Mutating a minibinder against a diguanylate cyclase and metal dependent phosphohydrolase from Bacillota

Target, possibly one domain of the protein: MLLVNLYNVAKCVLAHHEKYDGTGHPLGLKGKEIPVIARIINVADSYDVMTHDRVYKKAIKKDDAIRELKRCSGSQFDPDIVEHFIKHIK

Starting binder: SSSRLAELIQEALREAVENEDESSAEARRRLEELLANAPADEDPETVRFLRKIIKYPDLFIKILRKLQ

The two are predicted to dock like this:
């Protein structure tokens, strides 16, 4: 794997709405076709959105956010990234 | 025009992954400088992307190094 492809930020910005199961957009990228940085952001951003108060939405508890990440593991999220993220925040 | 900020973010992340002596705090400071110096007309999605990376610098660097 070429290092340039791993860190192609322009592709990551394009791909950050892709879902691991290929149901996202704009390209419908699936699995490891999604750049690794985009896969990490997808998990981390979802956790951040769930666990911080927003103008119209109250934060949920850490354990509930972790359960949601696990529920979406393999669909929205890369399972390996979810595992590393959960270990990171404990 | 192509996003110069996106190129600079890529260079900073490559350096952080390849330079084992660089701490996550040093990498975060470099990324924060890029954000502070971003042109006012920079692509808003690239700016939001950088802010997300800066929030979890240890996570990004550790996962990138492990998934090599």
């Amino acid at each position: 794997m070429l290092l340039v492809n791993l860190y192609n930020v322009a592709k990551c910005v394009l791909a950050h709405h892709e879902k691991y199961d290929g149901t996202g957009h704009p390209l419908g990228l699936k699995g490891k076709e999604i750049p690794v940085i985009a896969r990490i952001i997808n998990v981390a951003d979802s956790y951040d959105v769930m666990t911080h108060d927003r103008v119209y939405k109250k934060a949920i508890k850490k354990d509930d956010a972790i359960r949601e990440l696990k529920r979406c593991s393999g669909s929205q999220f890369d399972p390996d990234i979810v595992e590393h993220f959960i270990k990171h925040i404990k | 025009s192509s996003s110069r900020l996106a190129e600079l973010i890529q260079e900073a992340l490559r350096e952080a992954v390849e330079n084992e002596d660089e701490s996550s705090a040093e990498a975060r400071r470099r990324l924060e400088e890029l954000l502070a110096n971003a042109p006012a007309d920079e692509d808003p999605e690239t700016v939001r992307f950088l802010r997300k990376i800066i929030k979890y610098p240890d996570l990004f660097i550790k996962i990138l190094r492990k998934l090599q």

All structures and binding effects here are computed predictions, not measurements.

The binder's A40 sits in a loop with no steady target contact, while L59 in helix 4 rests on target I40, F85 and H88. Do A40->P and L59->T improve predicted affinity? Yes, it improves, and the pair becomes the baseline. T59 keeps F85 and H88, and binder I63 gains F85. The smaller threonine may let its neighbours settle, or proline may stiffen the loop.

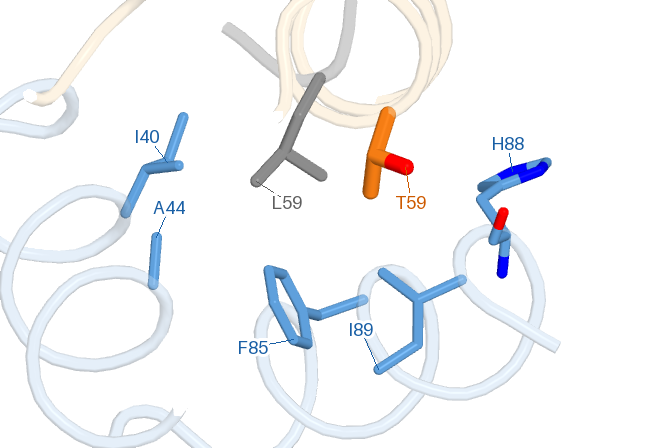
L59->T beside target I40, F85 and H88, with the old side chain gray, the new one orange and the target blue. Throughout, dashed lines are the polar contacts of just the one model drawn; the discussion ignores those that don't recur across predictions.

Binder K52 in helix 3 touches target I41 and forms a salt bridge with D45; the terminal Q68 touches target L2. Would K52->R and Q68->R be a predicted upgrade? No, a downgrade. Arginine keeps the bridge, but R68 has no steady contact and binder F49 loses target H16. Positive charge alone apparently guarantees little, though either mutation could be responsible.

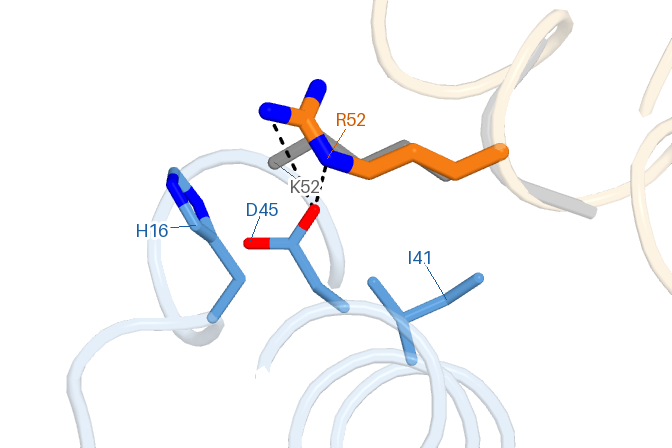
K52->R beside target H16, I41 and D45.

Binder I53 in helix 3 meets target I41, and K66 in helix 4 meets H84. Does modelled binding survive I53->V and K66->M intact? No, it weakens. Methionine still reaches H84, but the shorter valine only grazes I41, which may loosen the hydrophobic packing.

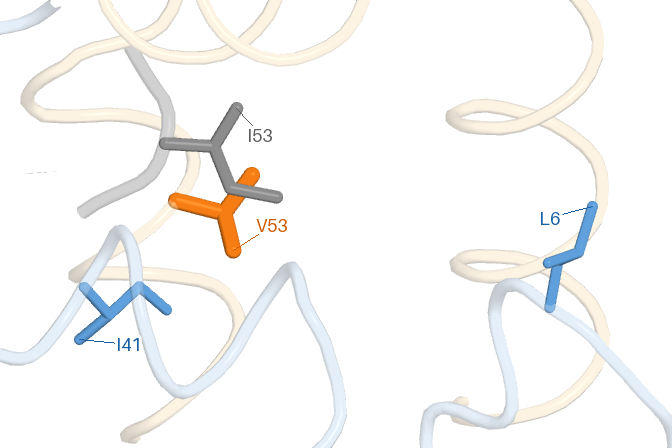
I53->V beside target L6 and I41.

Binder F49 in helix 3 spans target V9, C12, V13, H16, I37 and I41, while T59 touches F85 and H88. Do F49->L and T59->I raise predicted affinity? No, it drops. I59 keeps threonine's partners, but L49 holds only V13 and I41. Leucine probably covers too little of this broad, mostly hydrophobic patch.

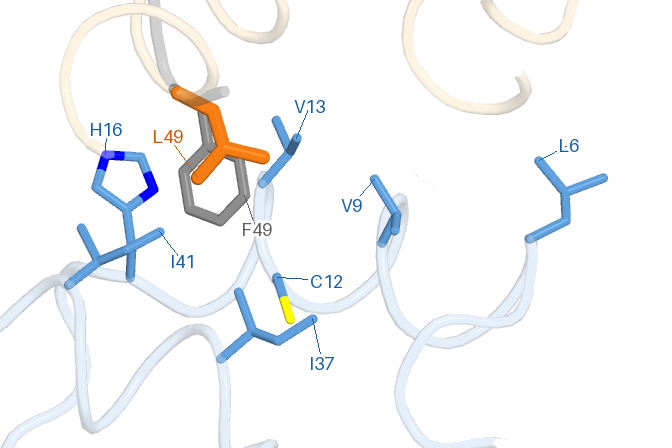
F49->L beside target V9, C12, V13, H16, I37 and I41.

Binder E45 in helix 3 lies against target V13. Suppose someone swaps in E45->K: is that an upgrade? No, the prediction is more of a wash, and the baseline stays. Lysine just brushes V13, and charge seems to matter little here.

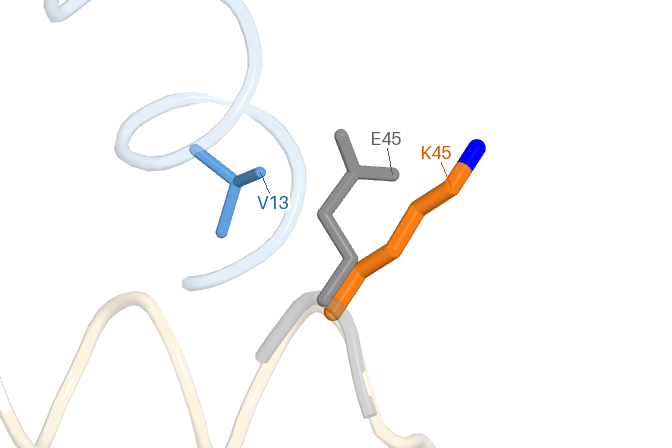
E45->K beside target V13.

Binder K52 bridges to target D45, and L64 in helix 4 touches target V4 and I40. Does predicted binding survive K52->M and L64->N? No, it weakens. The binder shifts, with M52 along I41, A44, D45 and D48, and N64 against L6 and I37. Losing the bridge and putting a polar amide among hydrophobic residues could both cost something.

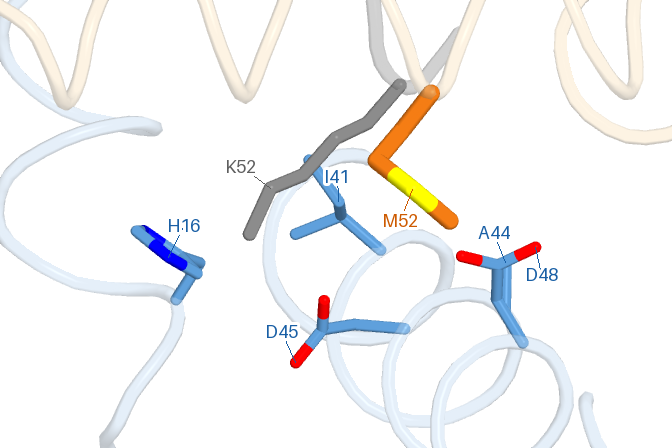
K52->M beside target I41, A44, D45 and D48.

Binder Y56, in the loop before helix 4, leans on target Y47 and D48 and hydrogen bonds to D48. Does Y56->H improve computed affinity? No, it falls. Histidine touches A44 and D48 but loses both Y47 and the hydrogen bond, suggesting that tyrosine's reach and hydroxyl matter.

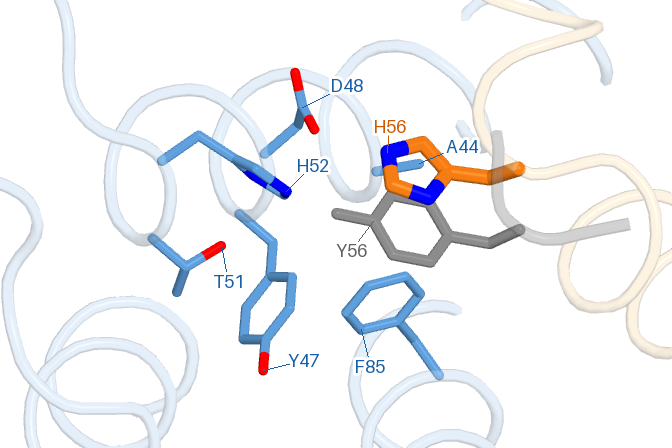
Y56->H beside target A44, Y47 and D48.

Binder F49 covers the patch around target V13, and K66 touches H84. Would F49->M with K66->A be an upgrade? No, modelled binding is about the same, and the baseline stands. Methionine keeps V9, C12, V13 and I41, perhaps because it is longer and more flexible than leucine. Alanine hardly reaches H84, so that contact looks dispensable.

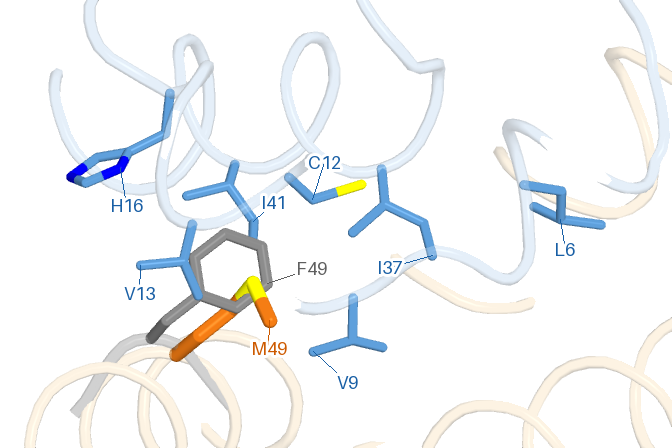
F49->M beside target V9, C12, V13 and I41.

Binder T59 touches target F85 and H88, near K66 on H84. Does predicted binding come through T59->L and K66->S intact? No, it weakens. Leucine regains I40, but binder I63 loses F85, K62 loses H88 and Y56 loses Y47, while serine only skims H84. This reverses gains from the first round and hints that threonine suits position 59, though the serine prevents a clean test.

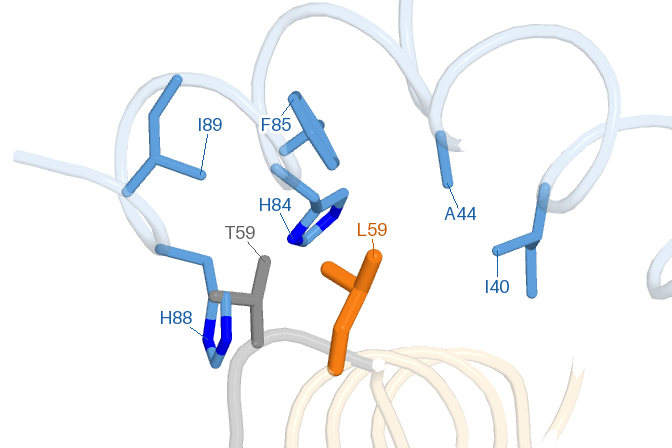
T59->L beside target I40, F85 and H88.

Binder K52 pairs its charge with target D45. Does K52->N alone improve predicted affinity? No, it drops. Asparagine still touches I41 and hydrogen bonds to D45, but binder Y56 loses its bond to D48. A neutral amide seems a poor substitute for the salt bridge.

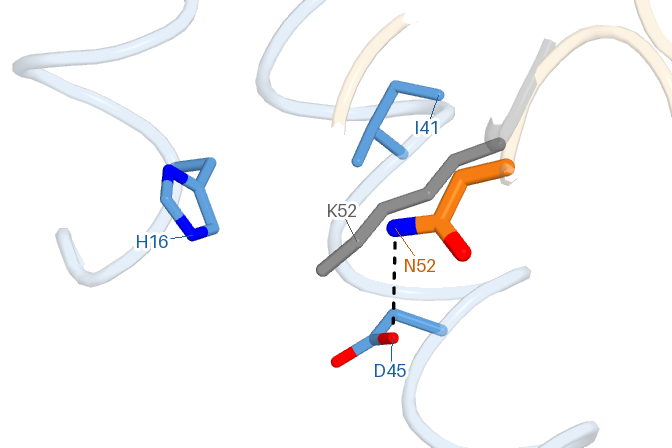
K52->N beside target H16, I41 and D45.

Binder L31 in helix 2 has no steady target contact, and T46 in helix 3 touches target V9. Would L31->F and T46->M be a predicted upgrade? Yes, and they join the baseline. Methionine reaches both V9 and V13, plausibly extending the hydrophobic contact beside binder F49. F31 stays off the interface but could help through the binder's fold.

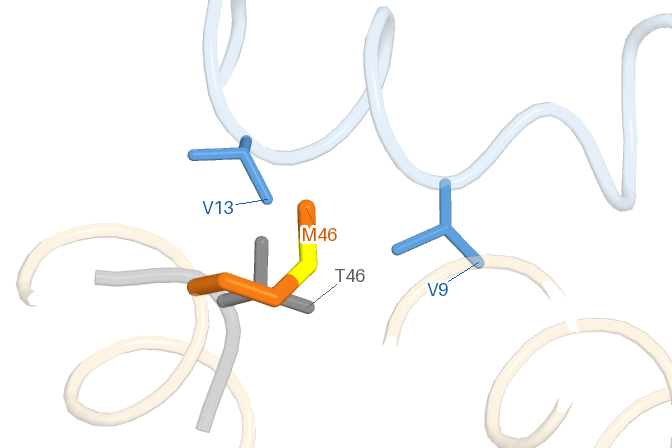
T46->M beside target V9 and V13.

In this baseline, binder K52 hydrogen bonds to target H16 as well as touching I41 and bridging to D45. Does modelled binding survive K52->E? No, it weakens sharply. Glutamate loses those contacts and brings negative charge close to target D45 and D48, probably turning attraction into repulsion.

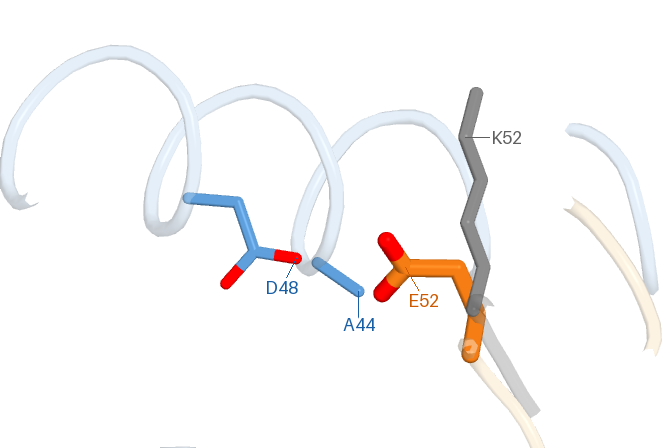
K52->E beside target A44 and D48, with the old binder laid onto the new pose.

Binder K62 in helix 4 touches target H88, while K52 holds H16, I41 and D45. Does combining K52->E with K62->A raise predicted affinity? No, it falls steeply. Alanine still touches H88, but glutamate again faces D45 and D48, and likely explains the loss.

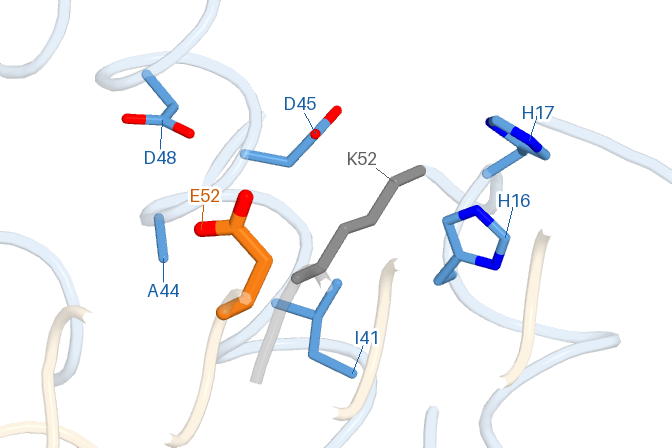
K52->E beside target H16, D45 and D48.

Binder Q68 now only grazes the target's N-terminal residues and V36, and K52 still bridges to D45. Suppose K52->S and Q68->I go in: an upgrade? No, a predicted downgrade. Isoleucine finds target L6, and serine touches I41 and hydrogen bonds to D45. The lost salt bridge and H16 bond probably outweigh these.

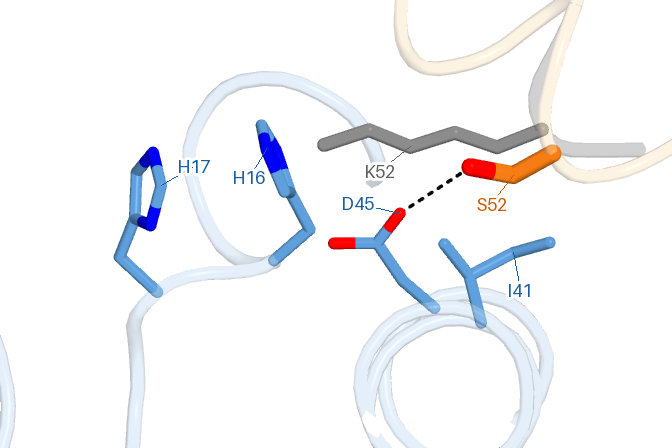
K52->S beside target H16, I41 and D45.

Binder E32 in helix 2 and R48 in helix 3 have no steady target contacts, while K62 touches target H88. Does computed binding survive E32->R, R48->E and K62->A? Yes, and it improves, so all are carried forward. Alanine keeps H88, and the other two remain off the interface. The contacts do not explain the gain or single out a mutation.

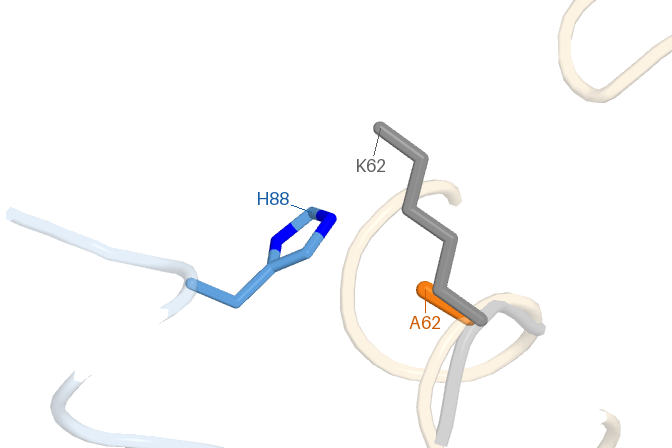
K62->A beside target H88.

Binder A12 in helix 1 makes no steady contact with the target. Does A12->V improve predicted affinity? Yes, and it enters the baseline. Valine makes no steady contact either, but binder Q10 gains a hydrogen bond to the backbone of target V9, while L13 loses I37. The effect is presumably indirect, perhaps a small repositioning of helix 1.

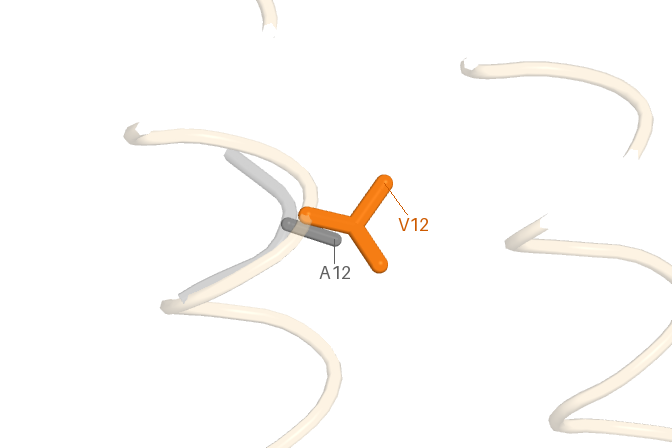
A12->V, with no target residue close enough to be drawn.

In helix 4, binder D58 skims target H88 and F60 covers I37, I40 and I41; K52 retains H16, I41 and D45. Would K52->E, D58->E and F60->I be an upgrade? No, a large predicted downgrade. E52 sits near the like-charged D45, E58 still only skims H88, and I60 keeps just I41. Repulsion could suffice to explain this, with lost aromatic coverage possibly adding to it.

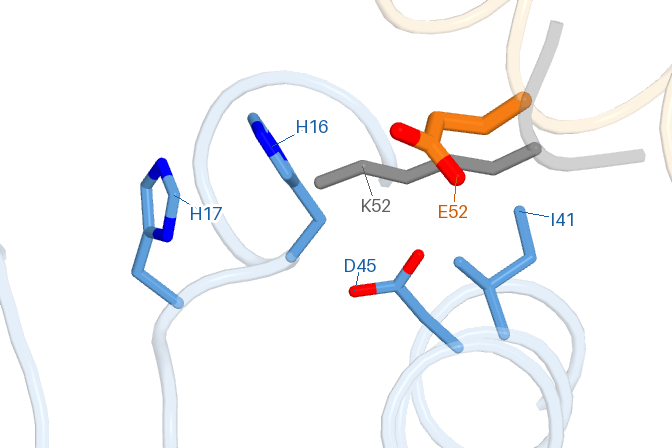
K52->E beside target H16, I41 and D45.

The best design carries A12->V, L31->F, E32->R, A40->P, T46->M, R48->E, L59->T and K62->A, and is predicted to bind far better than the start.

Its sequence: SSSRLAELIQEVLREAVENEDESSAEARRRFRELLANAPPDEDPEMVEFLRKIIKYPDTFIAILRKLQ

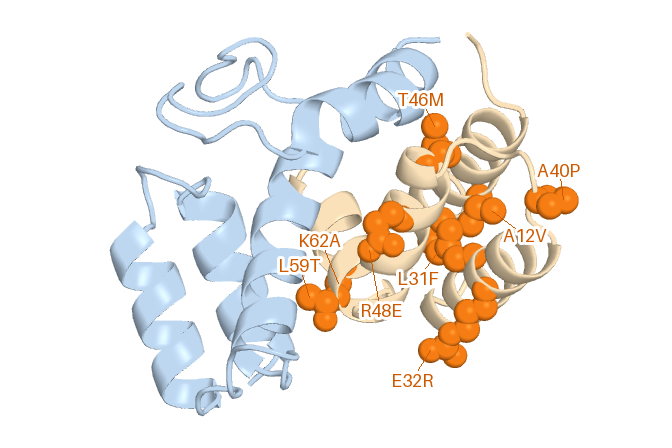
The final complex, with the target pale blue, the binder pale orange and side chains that differ from the start as orange spheres.

The predictions favor broad hydrophobic coverage of target V9, V13, I37, I40 and I41. Binder M46, F49, I53, F60, I63 and L64 supply it, with helix 1 lying along target Y7 and V9. Methionine appears tolerable at 49, but designs with leucine there, valine at 53, isoleucine at 60 or asparagine at 64 all fare worse, each alongside other mutations.

At the target's acidic D45 and D48, the predictions favor lysine at binder position 52, tyrosine at 56 and, though untested by mutation, the salt bridge from K55. Every design replacing K52 loses ground, and glutamate there is the clearest thing to avoid. Against target F85 and H88, the modest threonine at 59 and alanine at 62 seem to be enough. Positions off the interface also deserve attention, since V12 improves the prediction without steadily touching the target.